Side-chain requirements of a minibinder against a bacterial protein-tyrosine-phosphatase

A binder at this site must cover the largely nonpolar face of a helix while accommodating the acidic and basic side chains around it. The target is a protein-tyrosine-phosphatase from the Bacteroidota/Chlorobiota group, and the binder is a helical protein of 63 residues. All structures and binding outcomes here are computational predictions, and none comes from an assay.

Target sequence: MIKPNILVICGRNKRRSRTAEHLFKNDDRFNIRSAGLSPQSNRKISENDLNWADLVLVMEGNQKMKIKKIYHYLQLPEIEVLNIPDDYEFMEDELVATLMLEINVVLAAKYNL

Starting binder sequence: MSDEELERAIEKLARGEMTREELIEIAKEFFPEKPDPSSDDAIAAYREYRKRLLAERERRRRQ

Computed backbone of the complex, before any changes:
């Protein structure tokens, strides 16, 4: 089975998406990158990221809509909304627990992983 | 459901140990009119299932 490429997006790539990447960076089941939509992001999303990804995970519905608006000219990968609010610090225990649950359920449902 | 069964179910969720088959079975319960639920249906059903388990645990802890 070919490993899926998963792109995880939040606003600034400092807390939610950075935590997700950190948690799963050594998971051999799939490849992971993270990025942010804001110009102030630690790492800003690019077309190369979207062309690389098999699945995009965003934290909020407005982030999905923003990607579709900005990159309307691309054939975008599927975008799944995790519904995780911007209420957490990097690696905060509740954020870690929530990301572990949400990402693993998506992997199981979509890729039987 | 016993207290022990509830805690095991919640722990299984926290470890990410739900299989696709288990997620599909949950989805069939939540969307009984759909004989072949999608992966999106399964994710939606999981979110509601998790919410119900956590709420039940909180209810028991207040007793």
């Amino acid at each position: 089975m070919i490993k899926p490429n998963i792109l995880v997006i939040c606003g600034r790539n400092k807390r939610r998406s950075r935590t997700a990447e950190h948690l799963f960076k050594n998971d051999d089941r799939f490849n992971i990158r993270s990025a942010g939509l804001s110009p102030q992001s630690n790492r800003k999303i690019s077309e190369n990221d979207l062309n690389w990804a098999d699945l995009v995970l965003v934290m909020e519905g407005n982030q999905k809509m923003k990607i579709k608006k900005i990159y309307h000219y691309l054939q975008l990968p599927e975008i799944e909304v995790l519904n995780i609010p911007d209420d957490y610090e990097f690696m905060e225990d509740e954020l870690v627990a929530t990301l572990m649950l949400e990402i693993n359920v998506v992997l199981a449902a979509k890729y039987n992983l | 459901m016993s207290d022990e069964e509830l805690e095991r179910a919640i722990e299984k969720l926290a470890r990410g140990e739900m299989t696709r088959e288990e997620l599909i079975e949950i989805a069939k319960e939540f969307f009984p009119e759909k004989p072949d639920p999608s992966s999106d249906d399964a994710i939606a059903a999981y979110r509601e299932y998790r919410k119900r388990l956590l709420a039940e645990r909180e209810r028991r802890r207040r007793q």

The target helix presents Leu101, Glu102, Val105, Val106, Ala108, Ala109 and Lys110, with Glu78, Glu80 and Val81 on an adjacent loop and strand. The binder meets it mainly through its third helix, while its second helix places Leu23 on the same face and Arg20 against target Asn112. Each design is made from, and compared with, the best one so far, called the template. Substituted residues always belong to the binder.

The Asp40 to Arg variant is predicted to bind less tightly than the template. Asp40, in the third helix, forms a salt bridge with target Lys110 but lies near the like charges of Glu78 and Glu80. Arginine could complement those glutamates, yet the variant has no reliable placement on the target, suggesting that the pairing with lysine matters more.

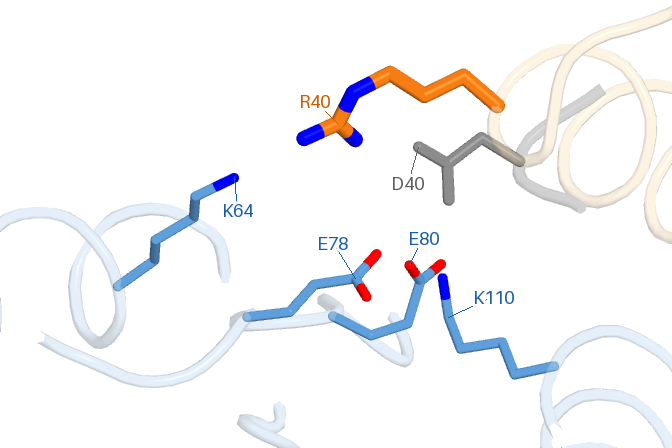
Asp40 to Arg, overlaid on the template's pose near target Glu78, Glu80 and Lys110, with the old side chain gray, the new one orange and target residues blue. In every panel, a dashed line is a polar contact in that particular model; the text follows the consensus of the predictions, so the two can differ.

For Asp40 to Glu, predicted binding is lower. The charge is preserved, but the binding mode becomes uncertain. A longer acid may meet target Lys110 less well or come too near the glutamates, so reach appears to matter along with charge.

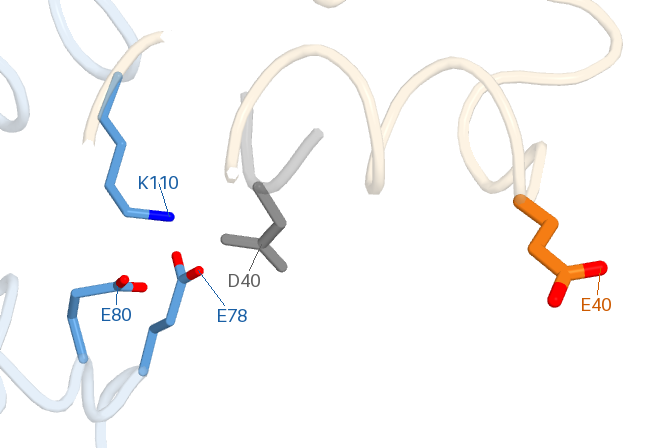
Asp40 to Glu, overlaid on the template's pose near target Glu78, Glu80 and Lys110.

With Ile43 to Asn, computed binding goes down. Ile43 projects from the third helix against target Val106, Ala109 and Lys110. No dependable complex emerges with asparagine, whose amide is probably a poor match for this mostly hydrocarbon surface.

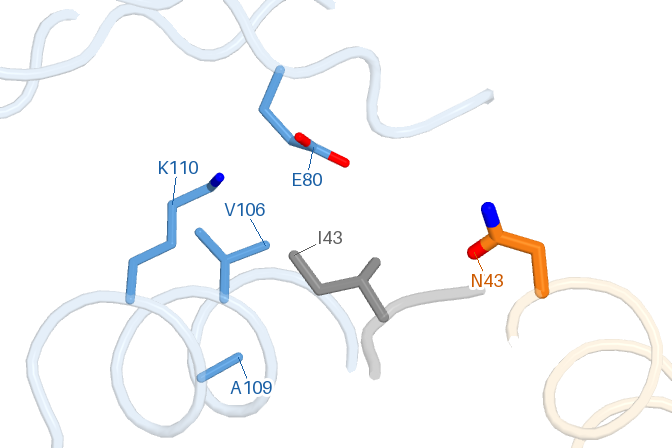
Ile43 to Asn, overlaid on the template's pose near target Val106, Ala109 and Lys110.

The complex with the Ile43 to Val variant is predicted to be weaker than that with the template. Valine remains nonpolar and branched but is one carbon smaller, and its docking is also uncertain. The position seems to need enough hydrocarbon to fill the space beside target Val106 and Ala109.

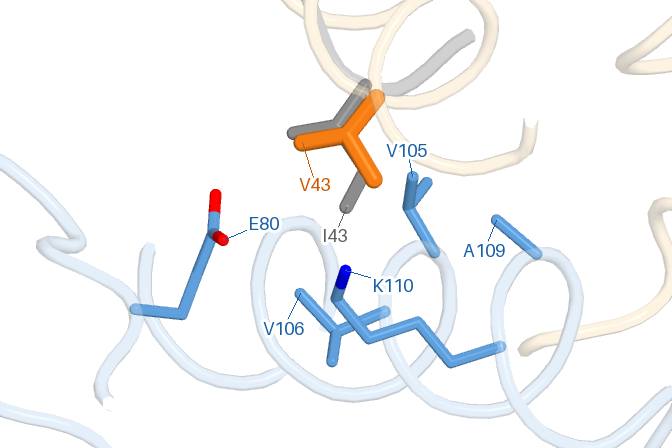
Ile43 to Val beside target Val106, Ala109 and Lys110.

For Arg47 to Leu, modelled binding is lower. From the third helix, Arg47 forms salt bridges with target Glu80 and Glu102 and a hydrogen bond to the backbone of Val81. Leucine can supply none of these, which plausibly explains why the variant finds no convincing position.

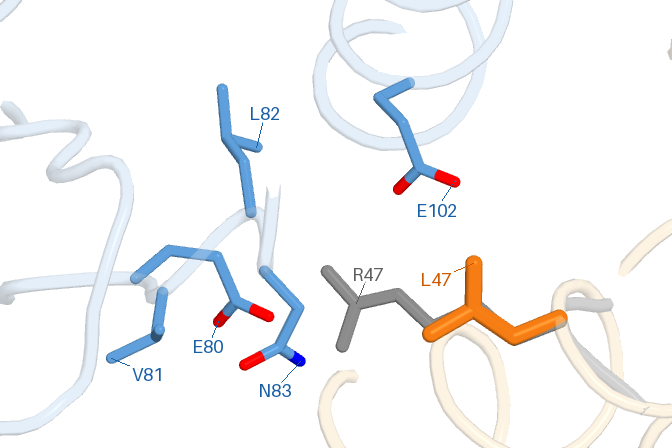
Arg47 to Leu, overlaid on the template's pose near target Glu80, Val81 and Glu102.

With Arg50 to Leu, predicted binding drops. Arg50, a helical turn further on, rests against target Leu101. Although leucine might seem a natural partner, the resulting complex is poorly defined. Arginine's length or charge may matter, but this nonpolar contact alone does not explain the loss.

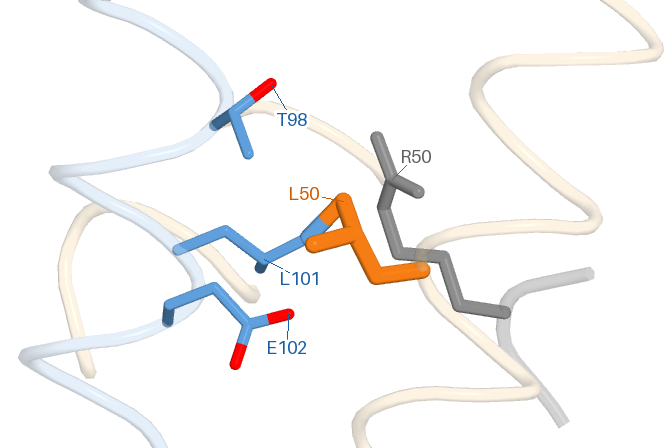
Arg50 to Leu beside target Thr98, Leu101 and Glu102.

The variant combining Asp40 to Thr with Tyr46 to Leu is predicted to bind less tightly than the template. It gives up both the charge that pairs with target Lys110 and the third-helix aromatic ring that lies on Val105. Its placement is unreliable, and the two substitutions cannot be judged separately.

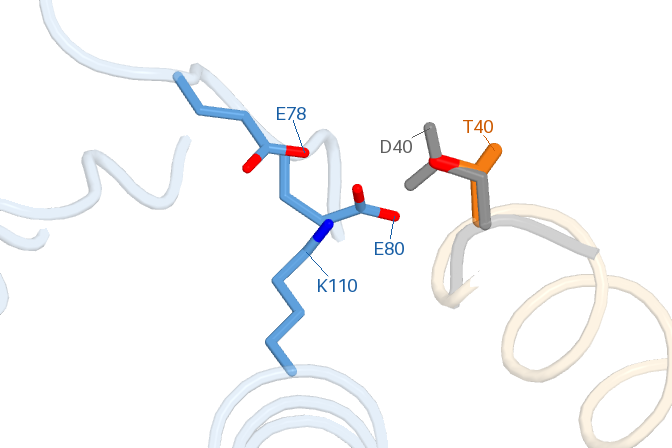
Asp40 to Thr, overlaid on the template's pose near target Glu78, Glu80 and Lys110.

For Arg47 to Gln, computed binding is lower. Glutamine can donate hydrogen bonds, but it is shorter and neutral, and it yields no trustworthy arrangement. Taken with the leucine result, this suggests that the site between target Glu80 and Glu102 calls for a long, positively charged side chain.

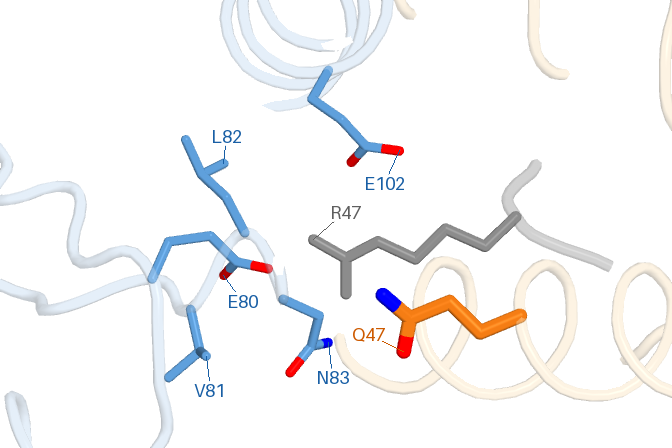
Arg47 to Gln, overlaid on the template's pose near target Glu80, Val81 and Glu102.

With Ser39 to Tyr, predicted binding stays about the same. Ser39, early in the third helix, touches target Ala109 and Lys110, whereas tyrosine keeps only Ala109. Binder Ile10 and Leu13 now reach target Leu101, and Leu13 also meets Asn104. Meanwhile Ile43 leaves target Val106, Arg50 leaves Leu101, and Asp40 moves away from Glu80. These changes may roughly cancel, and the substitution is not retained.

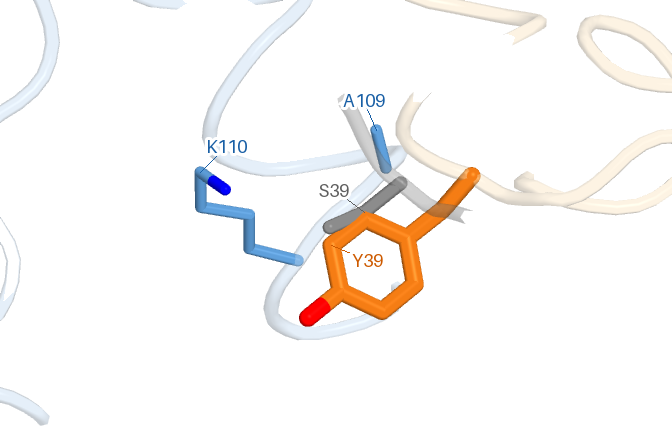
Ser39 to Tyr beside target Ala109 and Lys110.

The Lys28 to Arg variant is predicted to bind more tightly than the template. Neither residue at this second-helix position makes lasting contact with the target, although binder Tyr46 now reaches target Leu101. The effect is presumably indirect, and its cause is unclear. This design becomes the template.

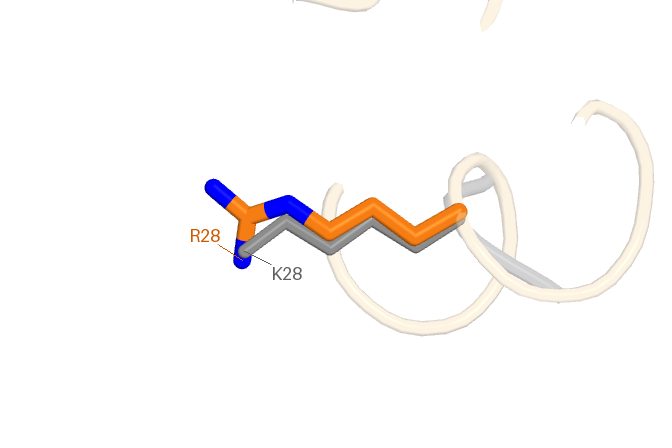
Lys28 to Arg, with no target residue near enough to show.

For Leu23 to Tyr, modelled binding is much lower. Leu23 fits against target Val105, Ala108 and Ala109, and with tyrosine the binder has no well-defined position. The small alanines probably let the helices approach closely, leaving little room for a large ring with a polar tip.

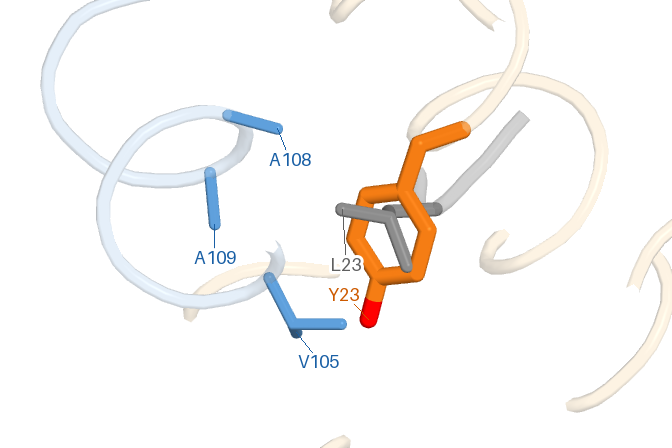
Leu23 to Tyr, overlaid on the template's pose near target Val105, Ala108 and Ala109.

With Ile26 to Leu, computed binding falls sharply. Ile26, in the second helix, has no persistent contact with the target, yet its isomer leaves the docking uncertain. The interface offers no explanation, though the altered branching may disturb the binder's own packing.

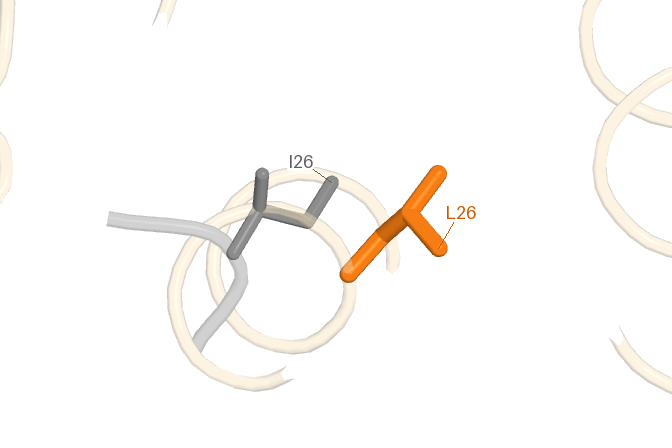
Ile26 to Leu, overlaid on the template's pose, with no target residue near enough to show.

The complex with the Tyr46 to Phe variant is predicted to be tighter than that with the template. Both rings lie on target Leu101 and Val105, so the contacts do not distinguish them. Removing the hydroxyl may spare the cost of placing a polar group against a nonpolar patch. Phe46 is carried forward.

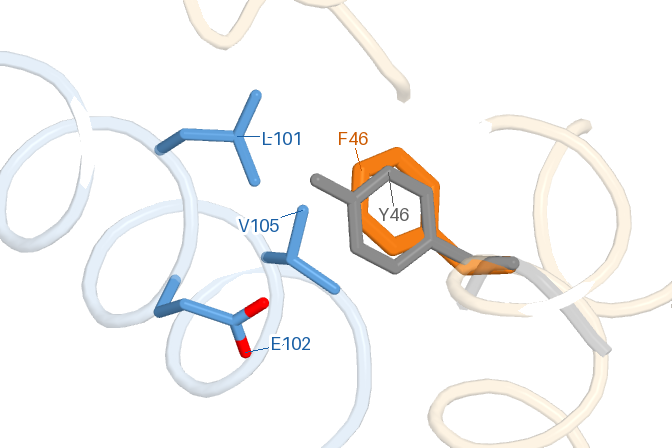
Tyr46 to Phe beside target Leu101, Glu102 and Val105.

For Ser39 to Thr, predicted binding is far lower. In the current template, Ser39 touches target Ala109 and Lys110 and hydrogen bonds to the lysine, while threonine keeps only Ala109. Binder Ile43 loses target Val106, although Ile10 gains Leu101 and Leu13 gains Asn104 and Val105. Tyrosine causes a similar rearrangement without penalty in an earlier template, so these losses are an incomplete explanation. Threonine's branching close to the helical backbone may contribute.

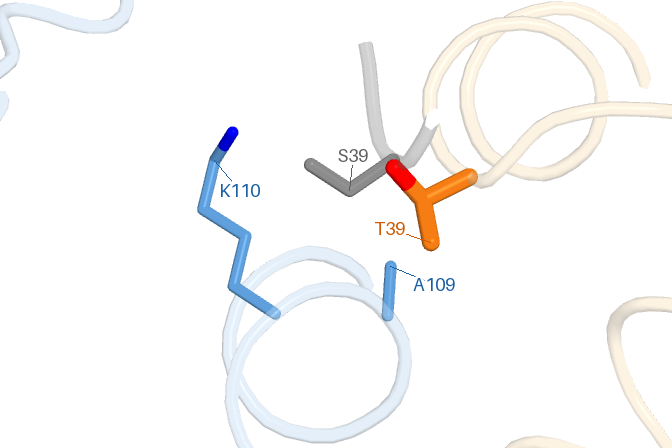
Ser39 to Thr beside target Ala109 and Lys110.

With Phe46 to Leu, modelled binding goes down steeply. The ring spanning target Leu101 and Val105 gives way to a smaller aliphatic group, and no reliable complex results. Hydrophobicity alone appears insufficient here.

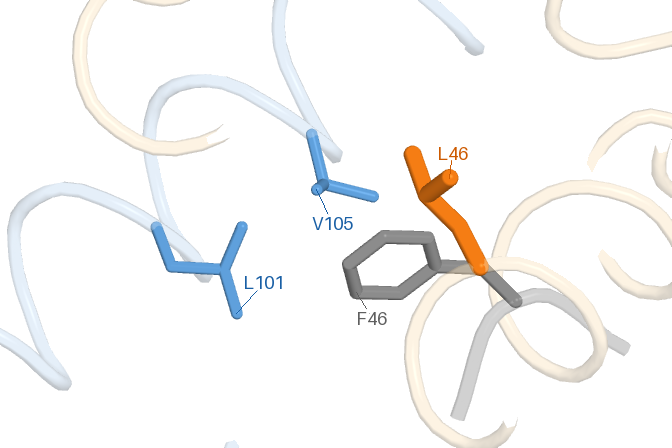
Phe46 to Leu beside target Leu101 and Val105.

The Ala14 to Thr variant is predicted to bind about as tightly as the template. This first-helix position only grazes target Leu101 with either side chain, which probably leaves room for a modest increase in size. The template keeps alanine.

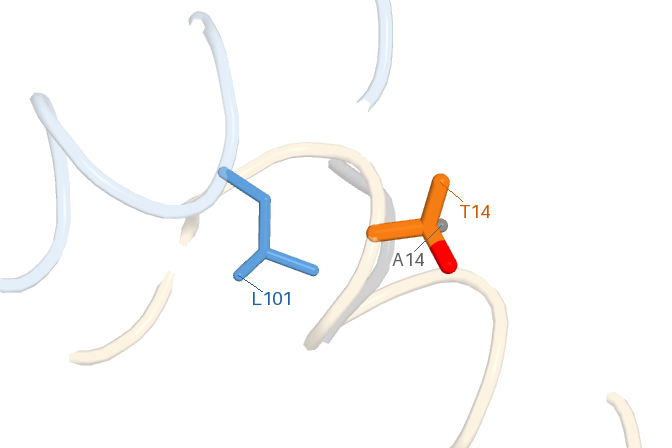
Ala14 to Thr beside target Leu101.

For Met18 to Glu, computed binding is higher. The residue lies in the loop between the first two helices and has only marginal contact with target Ala108, before and after. A charged group may suit this peripheral position, but no new interaction accounts for the gain. Glu18 enters the template.

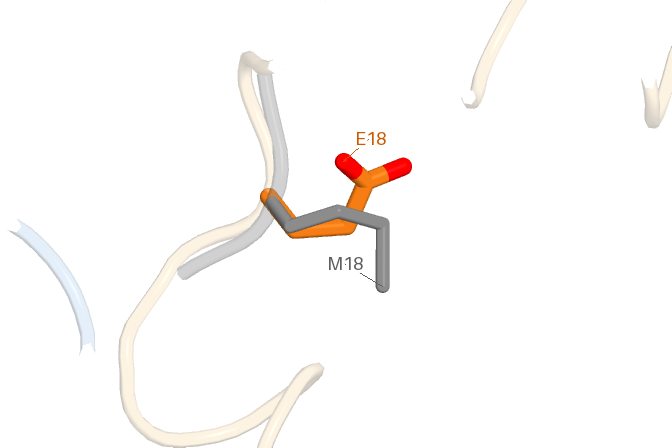
Met18 to Glu, with no target residue near enough to show.

With Phe46 to Ile, predicted binding declines greatly. Isoleucine still touches target Val105 but no longer reaches Leu101. Since leucine also fares poorly, while both tyrosine and phenylalanine support a defined complex, the breadth of an aromatic ring seems to be what this patch needs.

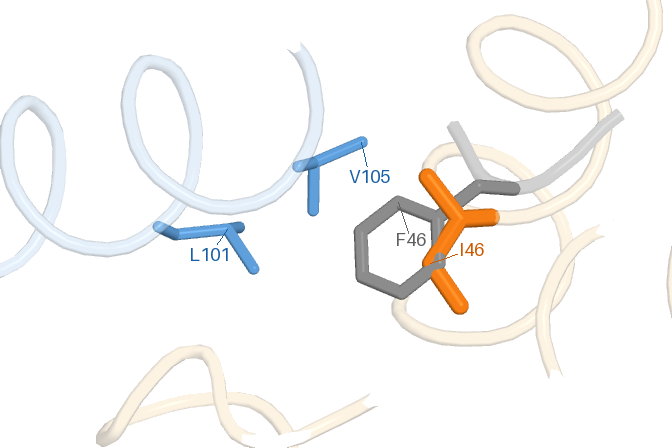
Phe46 to Ile beside target Leu101 and Val105.

The variant combining Ala42 to Leu with Tyr49 to Val is predicted to bind more tightly than the template. Both positions lie in the third helix. Leu42 sits firmly against target Ala109, which alanine only brushes, while neither residue at position 49 engages the target consistently. Binder Arg20 also gains target Ala108, and Leu23 loses Val105. Fuller coverage of Ala109 is a plausible cause, but neither substitution is tested alone. Both are retained.

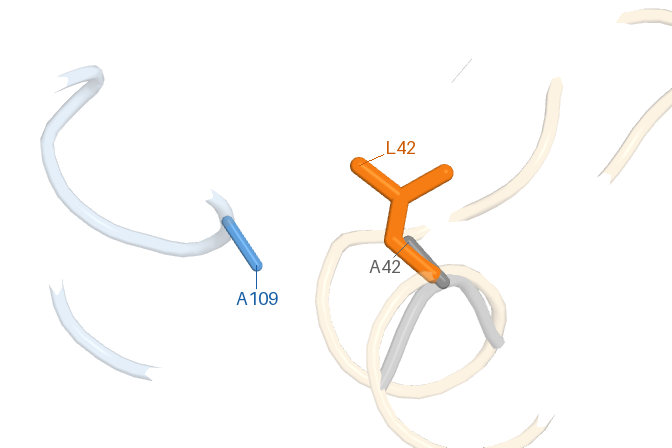
Ala42 to Leu beside target Ala109.

This last design is the best overall, with a confidently modelled interface and predicted binding far better than that of the starting binder. It carries Met18 to Glu, Lys28 to Arg, Ala42 to Leu, Tyr46 to Phe and Tyr49 to Val.

Final binder sequence: MSDEELERAIEKLARGEETREELIEIAREFFPEKPDPSSDDLIAAFREVRKRLLAERERRRRQ

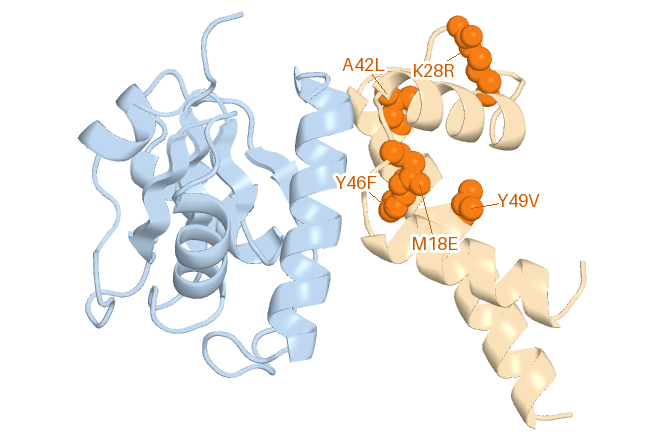
The whole final complex, with the target pale blue, the binder pale orange and the side chains that differ from the start as orange spheres.

The predictions favor closely fitted nonpolar side chains along the target helix: phenylalanine at binder position 46 over Leu101 and Val105, isoleucine at 43 against Val106 and Ala109, and leucine at 23 against Ala108 and Ala109. Leucine at 42 adds to this surface, though it is supported only together with Val49. Around these, they favor aspartate at 40 for target Lys110, arginine at 47 for Glu102 and the Val81 backbone, and arginine at 50 over Leu101. Binder Arg20, never varied, lies against target Ala108, Ala109 and Asn112 and hydrogen bonds to the Ala109 backbone. Glu18 and Arg28 are preferred for reasons the contacts leave open.

The predictions disfavor lengthening the acid or reversing the charge at binder position 40, neutral residues at 47, smaller or polar residues at 43, and aliphatic residues at 46. They also argue against tyrosine at 23, threonine at 39, and leucine at 26 or 50, so even a chemically conservative substitution can be costly at this site.